Shaping a minibinder against a hemerythrin HHE cation-binding protein

The surface this binder covers is made of helices bordered by two loops, one near each end of the target chain. It offers aromatic rings to pack against, positively charged arginines, and exposed backbone for hydrogen bonding. The target is a hemerythrin HHE cation-binding protein from Acidiferrobacter, possibly a single domain of it, and the minibinder has 65 residues. Every structure and effect described here comes from a model's assessment of the interface, not from measurement.

Target sequence: MRIGEKGERGGPGFDDPLGLLAACHERIQGHCATLVRLAAHVRIHGGDGEARVAAARVHHYFAQAGRWHHEDEERDLAPLLGHHGDPALTALVARLMTEHRALEQAYASLEPVLRALPAAPGDVPIEPYVSLMRAHMAAENTMLLPRARALLAPSEITALGRAMAARRGVTIPGP

Starting binder: MKDLKELKNLKLEGSRGSINSSNYKPVKETDDEYILQRGMVELFYDKEKDVLSADVDGFEYELKE

Backbone model:
């Protein structure tokens, strides 16, 4: 029985960085769903081999791609939006970036359990992290990304994509 | 099969671009693989298959030479 799912779709490239950010939210949602299934599995079966594999996959994702996602937003997207001088958008961005700190704290409580699942049946405390992450992504999907799509010029989109690729050590093919 | 020196300055190709293996440092060796790292990116060298690869954001990059 699979706790986690593997199924990757071709998605936007670095030429559509806002699309990449949205696609990342879909992947994060999938990992949140895996955490829910993992908790249910461990409650009945404990931290067996299947559970440990799923936990490691989720941890690897949040330790790498999940952190890059928040950095893309904080270090690249937020400054670009800030150059437009909209006070309401600036306040929204500041709120969402503060939520990144809360997510980091919630994950720090969950991470040790994921890395060392008890063999005996028991609870995995996923709900604080999953609830906060889902609410956070919903705010970004419905408020942040649509405003960014409407506001950012093509040159700003290109700059965002290049910064995201550089963060990952990826060289984008030349023109 | 490559040794660690031979894993330098190789180009891994993927659908979204490429990764150069320069400046990745060996961080782990097991019977089956070398793992090299730079920041949060890991490169995996499978000793038996002679394949160098990476998974970045869920997208695979692989040595094409």
């Amino acid at each position: 029985m699979r706790i986690g799912e593997k199924g990757e779709r071709g998605g936007p490239g670095f030429d559509d960085p806002l699309g990449l950010l949205a696609a990342c939210h879909e992947r994060i949602q999938g990992h949140c769903a895996t955490l829910v299934r993992l908790a249910a599995h461990v409650r009945i079966h404990g931290g067996d081999g299947e559970a440990r594999v799923a936990a490691a996959r989720v941890h690897h994702y949040f330790a790498q791609a999940g952190r890059w996602h928040h950095e893309d937003e904080e270090r690249d997207l937020a400054p670009l939006l800030g150059h437009h001088g909209d006070p309401a958008l600036t306040a929204l961005v500041a709120r969402l970036m503060t939520e990144h700190r809360a997510l980091e704290q919630a994950y720090a409580s969950l991470e040790p359990v994921l890395r060392a699942l008890p063999a005996a049946p028991g609870d995995v405390p996923i709900e604080p992290y999953v609830s906060l992450m889902r609410a956070h992504m919903a705010a970004e999907n419905t408020m942040l990304l649509p405003r960014a799509r409407a506001l950012l010029a093509p040159s700003e989109i290109t700059a965002l994509g290049r910064a995201m690729a550089a963060r990952r050590g990826v060289t984008i093919p030349g023109p | 099969m490559k040794d660690l020196k031979e894993l330098k300055n190789l180009k891994l190709e993927g659908s979204r671009g490429s990764i150069n293996s320069s400046n990745y440092k060996p961080v782990k060796e097991t019977d089956d693989e070398y793992i090299l790292q730079r920041g949060m990116v890991e490169l995996f060298y499978d000793k038996e298959k002679d394949v160098l690869s990476a998974d970045v954001d869920g997208f695979e990059y692989e040595l094409k030479e």

At the start, binder R16 lies against the target's early loop, while binder S18, I19 and Y61 meet the late loop at target V170 and T171. Binder M40, V41, V56 and D57 gather around target W68. Each step modifies the best design so far, and substitutions always refer to the binder.

The first step, V56A+Y61K, is predicted to destabilize the complex severely. Binder V56 normally rests on target W68 and R168, and binder Y61 on target V170, both from strands. Alanine shrinks one nonpolar surface and lysine replaces the other with a flexible, charged chain. The variant has no reliable pose, and either loss could be responsible.

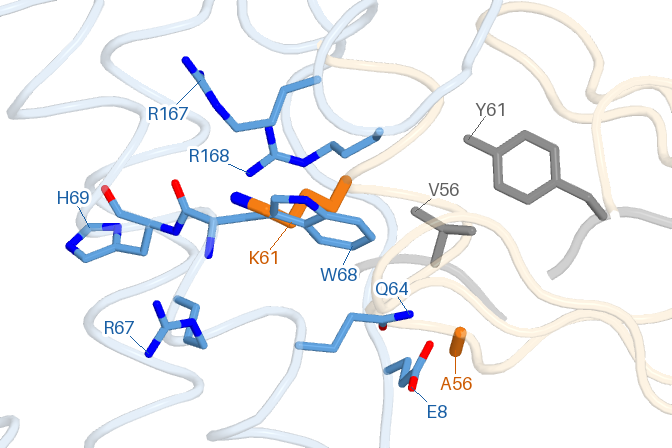
V56A+Y61K overlaid on the earlier pose, with old side chains gray, new ones orange, and target residues, including W68 and R168, blue. Each close-up shows one of several predicted models, with close polar atoms joined by dashes; a bond that most other predictions lack is treated as absent in the text.

S18H+V56E scores far below the starting design. Binder S18 is a strand residue whose backbone hydrogen bonds to that of target T171. The model cannot place this variant confidently. Putting a charge where valine meets the tryptophan ring is a plausible cost, though histidine may contribute.

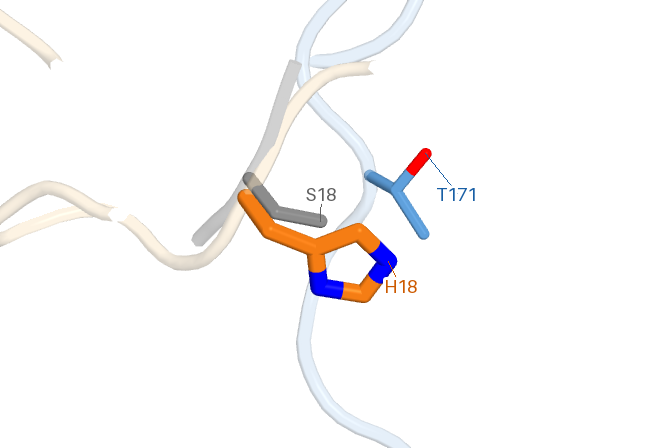
S18H overlaid on the earlier pose, beside target T171.

With L7F+S18P, the design comes out far behind in the prediction, again without a dependable pose. Binder L7 sits in a loop with no lasting target contact. Proline lacks a backbone NH and fits strands poorly, so it may disrupt the pairing with target T171, but it is not tested alone.

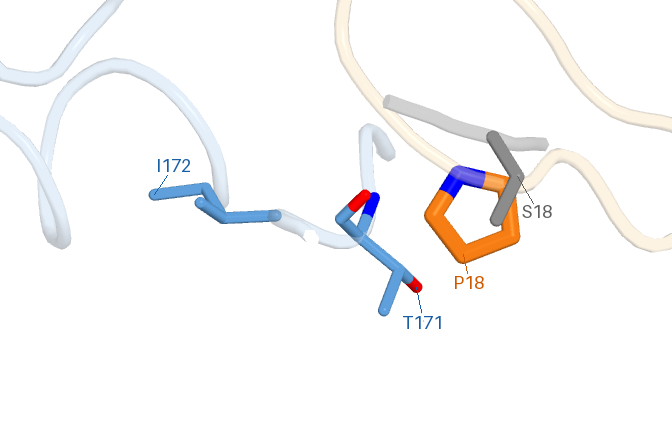
S18P overlaid on the earlier pose, near target T171 and I172.

R16Y is expected to be a weaker binder. From its loop, the arginine hydrogen bonds to the backbone of target P12 and packs against target G13 and F14. Tyrosine bonds to target G11 instead and lies on P12 and G13, giving up F14. The rigid ring seems to fit this loop less well.

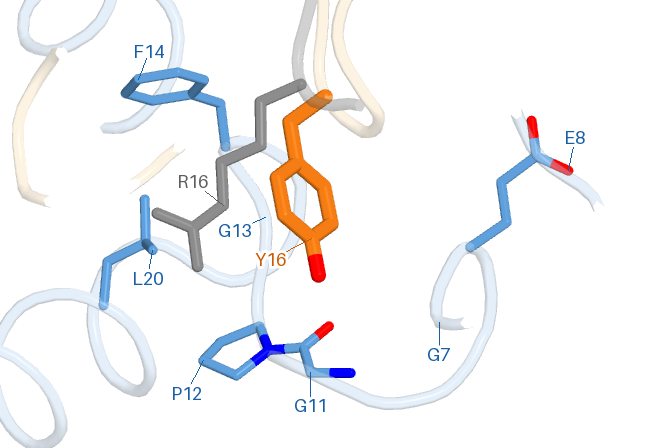
R16Y with target G11, P12, G13 and F14.

R16D+D50G also scores below the starting design. Aspartate keeps the packing on target G13 and F14 and moves the hydrogen bond to the F14 backbone, while binder D57 gains a salt bridge to target R27. Strand position 50 makes no steady contact either way. Shortening residue 16 or loosening that strand with glycine could explain the decline.

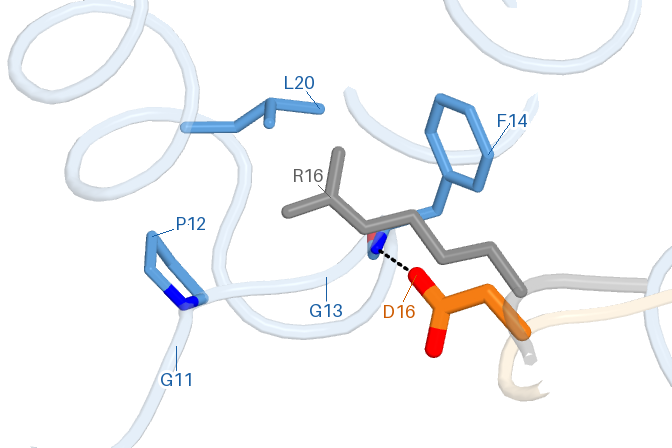
R16D with target P12, G13 and F14.

E42M leaves the prediction essentially unchanged. Neither side chain at this strand position holds on to the target. Binder F59 newly packs against target R27, without evident benefit, and the starting design remains the best so far.

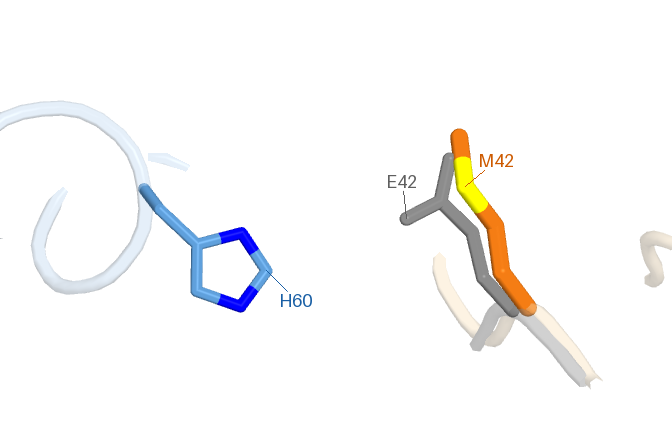
E42M and target H60.

For D57Q+Y61W, the model predicts a much less stable complex and finds no trustworthy pose. Binder D57, in a loop, packs against target W68 and R168 and forms a salt bridge with the latter. Glutamine cannot supply that charge, and tryptophan may be too bulky beside target V170. The two effects cannot be separated.

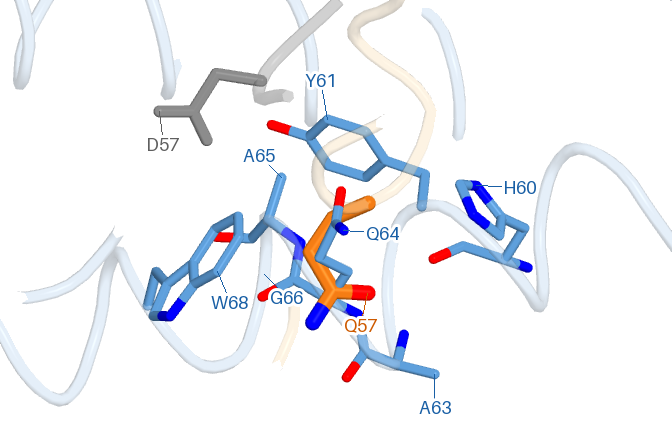
D57Q overlaid on the earlier pose, near target Q64 and W68.

F59E is predicted to stabilize the complex and is carried forward. The phenylalanine, on a strand, only grazes target E8, R9 and R27. Glutamate makes no steady contact either, although binder R16 now packs against target L20. Direct contacts at position 59 do not explain the gain, but an acid may suit the nearby arginines better than a loosely engaged ring.

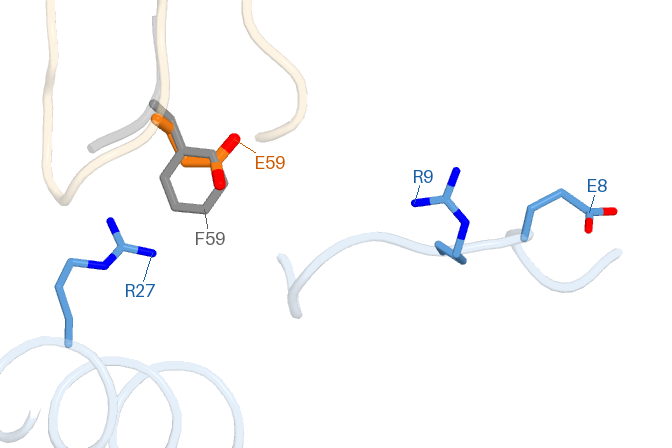
F59E with target E8, R9 and R27.

R16K+M40A comes out behind this new best design in the prediction. Lysine still packs against target F14 and L20 and adds G13, but loses the hydrogen bond to P12. At loop position 40, alanine keeps the backbone bond to target Q64 and touches W68, yet gives up methionine's packing on Q64 and R67. Either loss may matter.

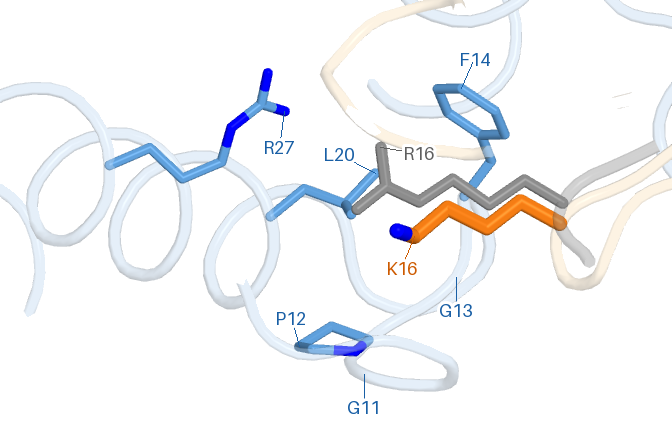
R16K with target P12, G13, F14 and L20.

G58Y is predicted to destabilize the complex. The loop glycine only brushes target R27, whereas tyrosine packs against target R27 and Y61 and hydrogen bonds to target H31. However, the pose shifts and binder R16 leaves target L20. Making room for the ring apparently costs more than its contacts return.

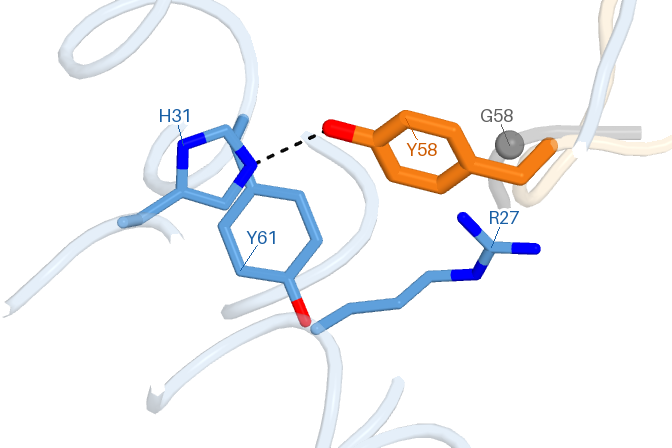
G58Y with target R27, H31 and Y61.

M40F+Y61F is expected to be a much weaker binder. Phenylalanine at 40 retains methionine's contacts with target Q64, R67 and W68, phenylalanine at 61 still meets target V170, and binder R16 adds packing on target G13. The contacts do not account for so large a drop.

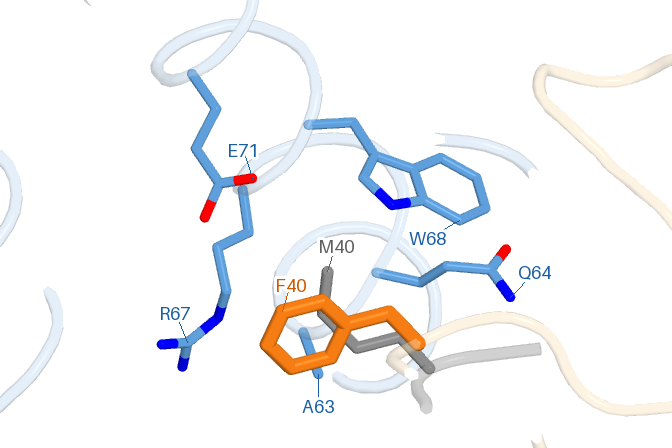
M40F with target Q64, R67 and W68.

D57Y scores far below the best design so far and yields no convincing pose. Here the aspartate has a backbone hydrogen bond to target R27 as well as its packing and its salt bridge to target R168. This single substitution shows the position's importance, probably because a small acid fits where a large neutral ring cannot.

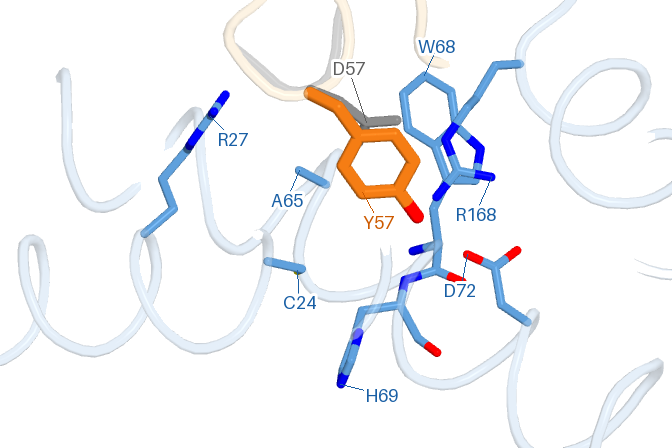
D57Y overlaid on the earlier pose, near target R27, W68 and R168.

E42V scores about level with the best design so far and is not kept. Like glutamate and methionine, valine makes no lasting target contact here, which suggests a tolerant position.

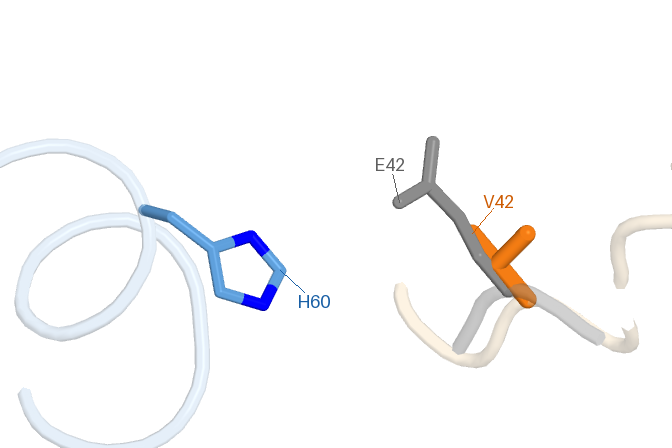
E42V and target H60.

The pair D55N+G58K comes out far behind in the prediction, with no settled pose. Binder D55, on a strand, only lightly touches target Q64. Both substitutions make the binder more positive, and lysine would sit near target R27, so repulsion or crowding is a reasonable guess.

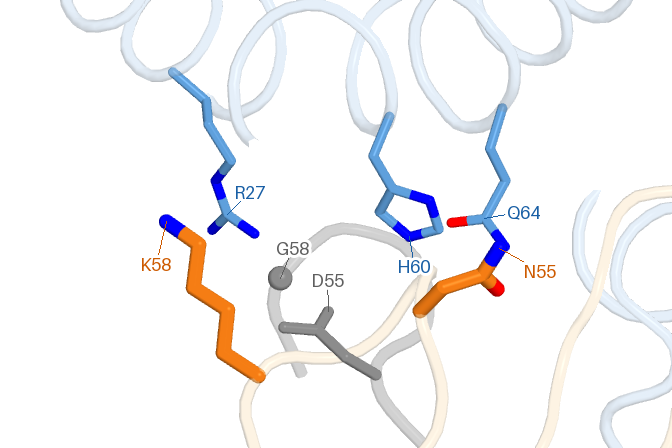
D55N+G58K overlaid on the earlier pose, near target R27 and Q64.

R16N is expected to bind more weakly. Asparagine keeps only the packing on target F14, losing target L20 and the bond to P12. It removes a positive charge close to target R27, but that relief apparently does not make up for its shorter reach.

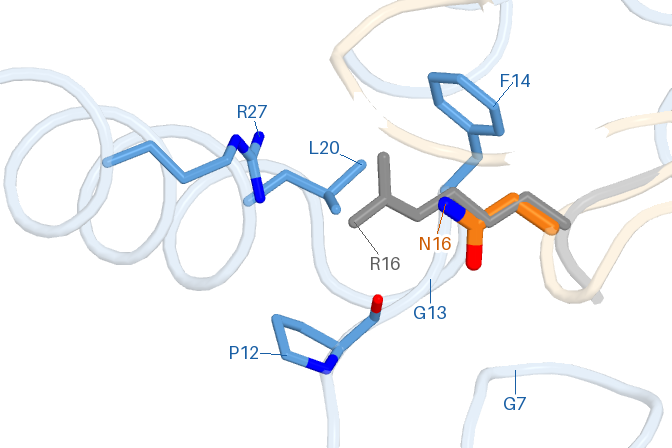
R16N with target P12, F14, L20 and R27.

S18V makes no appreciable difference to the prediction, and serine stays. Valine preserves the backbone hydrogen bond with target T171. It favors strands, and a contact made through the main chain need not depend on serine's hydroxyl.

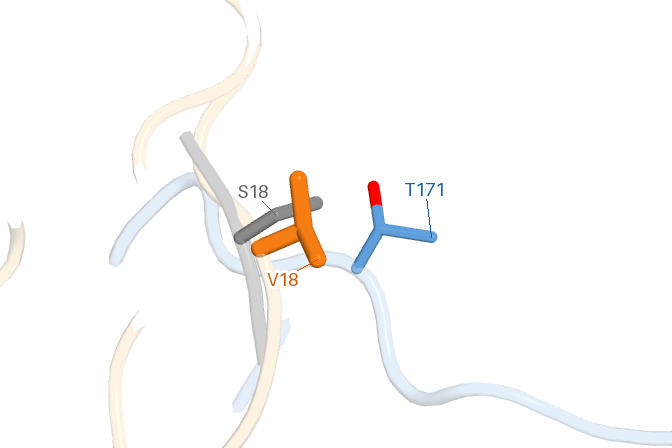
S18V beside target T171.

G17E+I19V is predicted to destabilize the complex greatly, leaving its pose uncertain. On the same strand, binder G17 skims target V170, T171 and P173, while binder I19 packs against V170. Glutamate may crowd this close approach and valine trims the packing, but neither is tested separately.

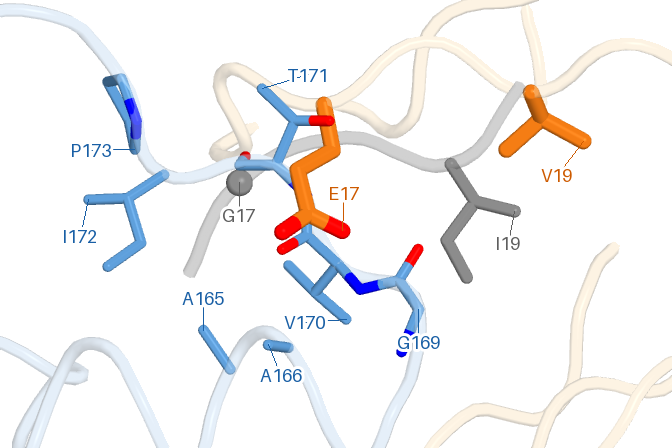
G17E+I19V overlaid on the earlier pose, near target V170, T171 and P173.

R38E+E42S comes out ahead in the prediction and is kept. Binder R38 only grazes target G169, and neither new strand residue contacts the target steadily. Elsewhere, the backbones of binder D55 and D57 gain hydrogen bonds to target Q64, and that of binder G58 gains one to target R27, while binder I19 leaves target V170. The benefit seems indirect and cannot be assigned to either substitution.

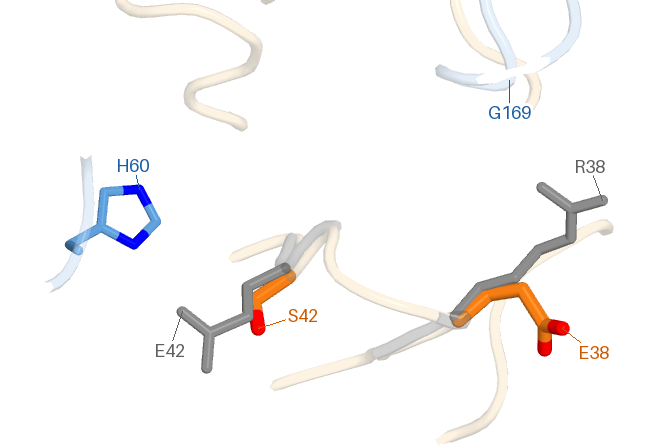
R38E+E42S with target H60 and G169.

The best design overall carries R38E+E42S+F59E and scores far above the start. Its interface is confidently modelled and now includes a salt bridge between binder E59 and target R27.

Final binder: MKDLKELKNLKLEGSRGSINSSNYKPVKETDDEYILQEGMVSLFYDKEKDVLSADVDGEEYELKE

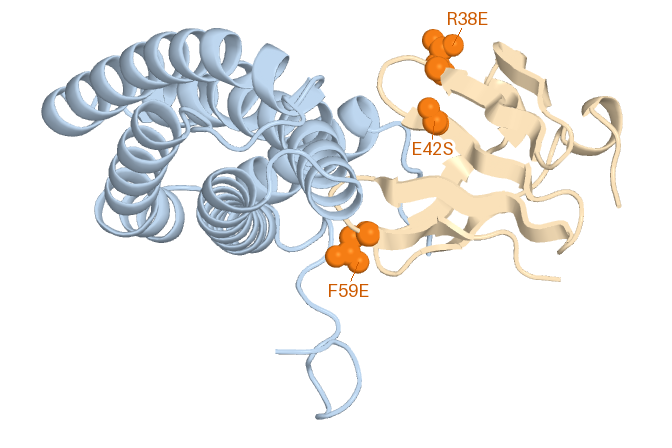
The final complex, with the target pale blue, the binder pale orange, and side chains that differ from the start as orange spheres.

The predictions favor a binder that surrounds target W68 with moderately sized nonpolar side chains, here M40, V41 and V56, and answers target R168 and R27 with acids, here D57 and E59. Binder position 16 does best with arginine, reaching target F14 and L20. Position 18 accepts serine or valine for backbone pairing with target T171, and binder Y61 covers target V170, although its role and those of positions 40 and 56 are tested only in pairs. Backbone bonds to target Q64 and R27 complete the interface.

The predictions argue against large rings at binder positions 57 and 58 and against shortening R16. More tentatively, they disfavor proline at 18, a charge at 56, added positive charge near target R27, and a side chain at 17.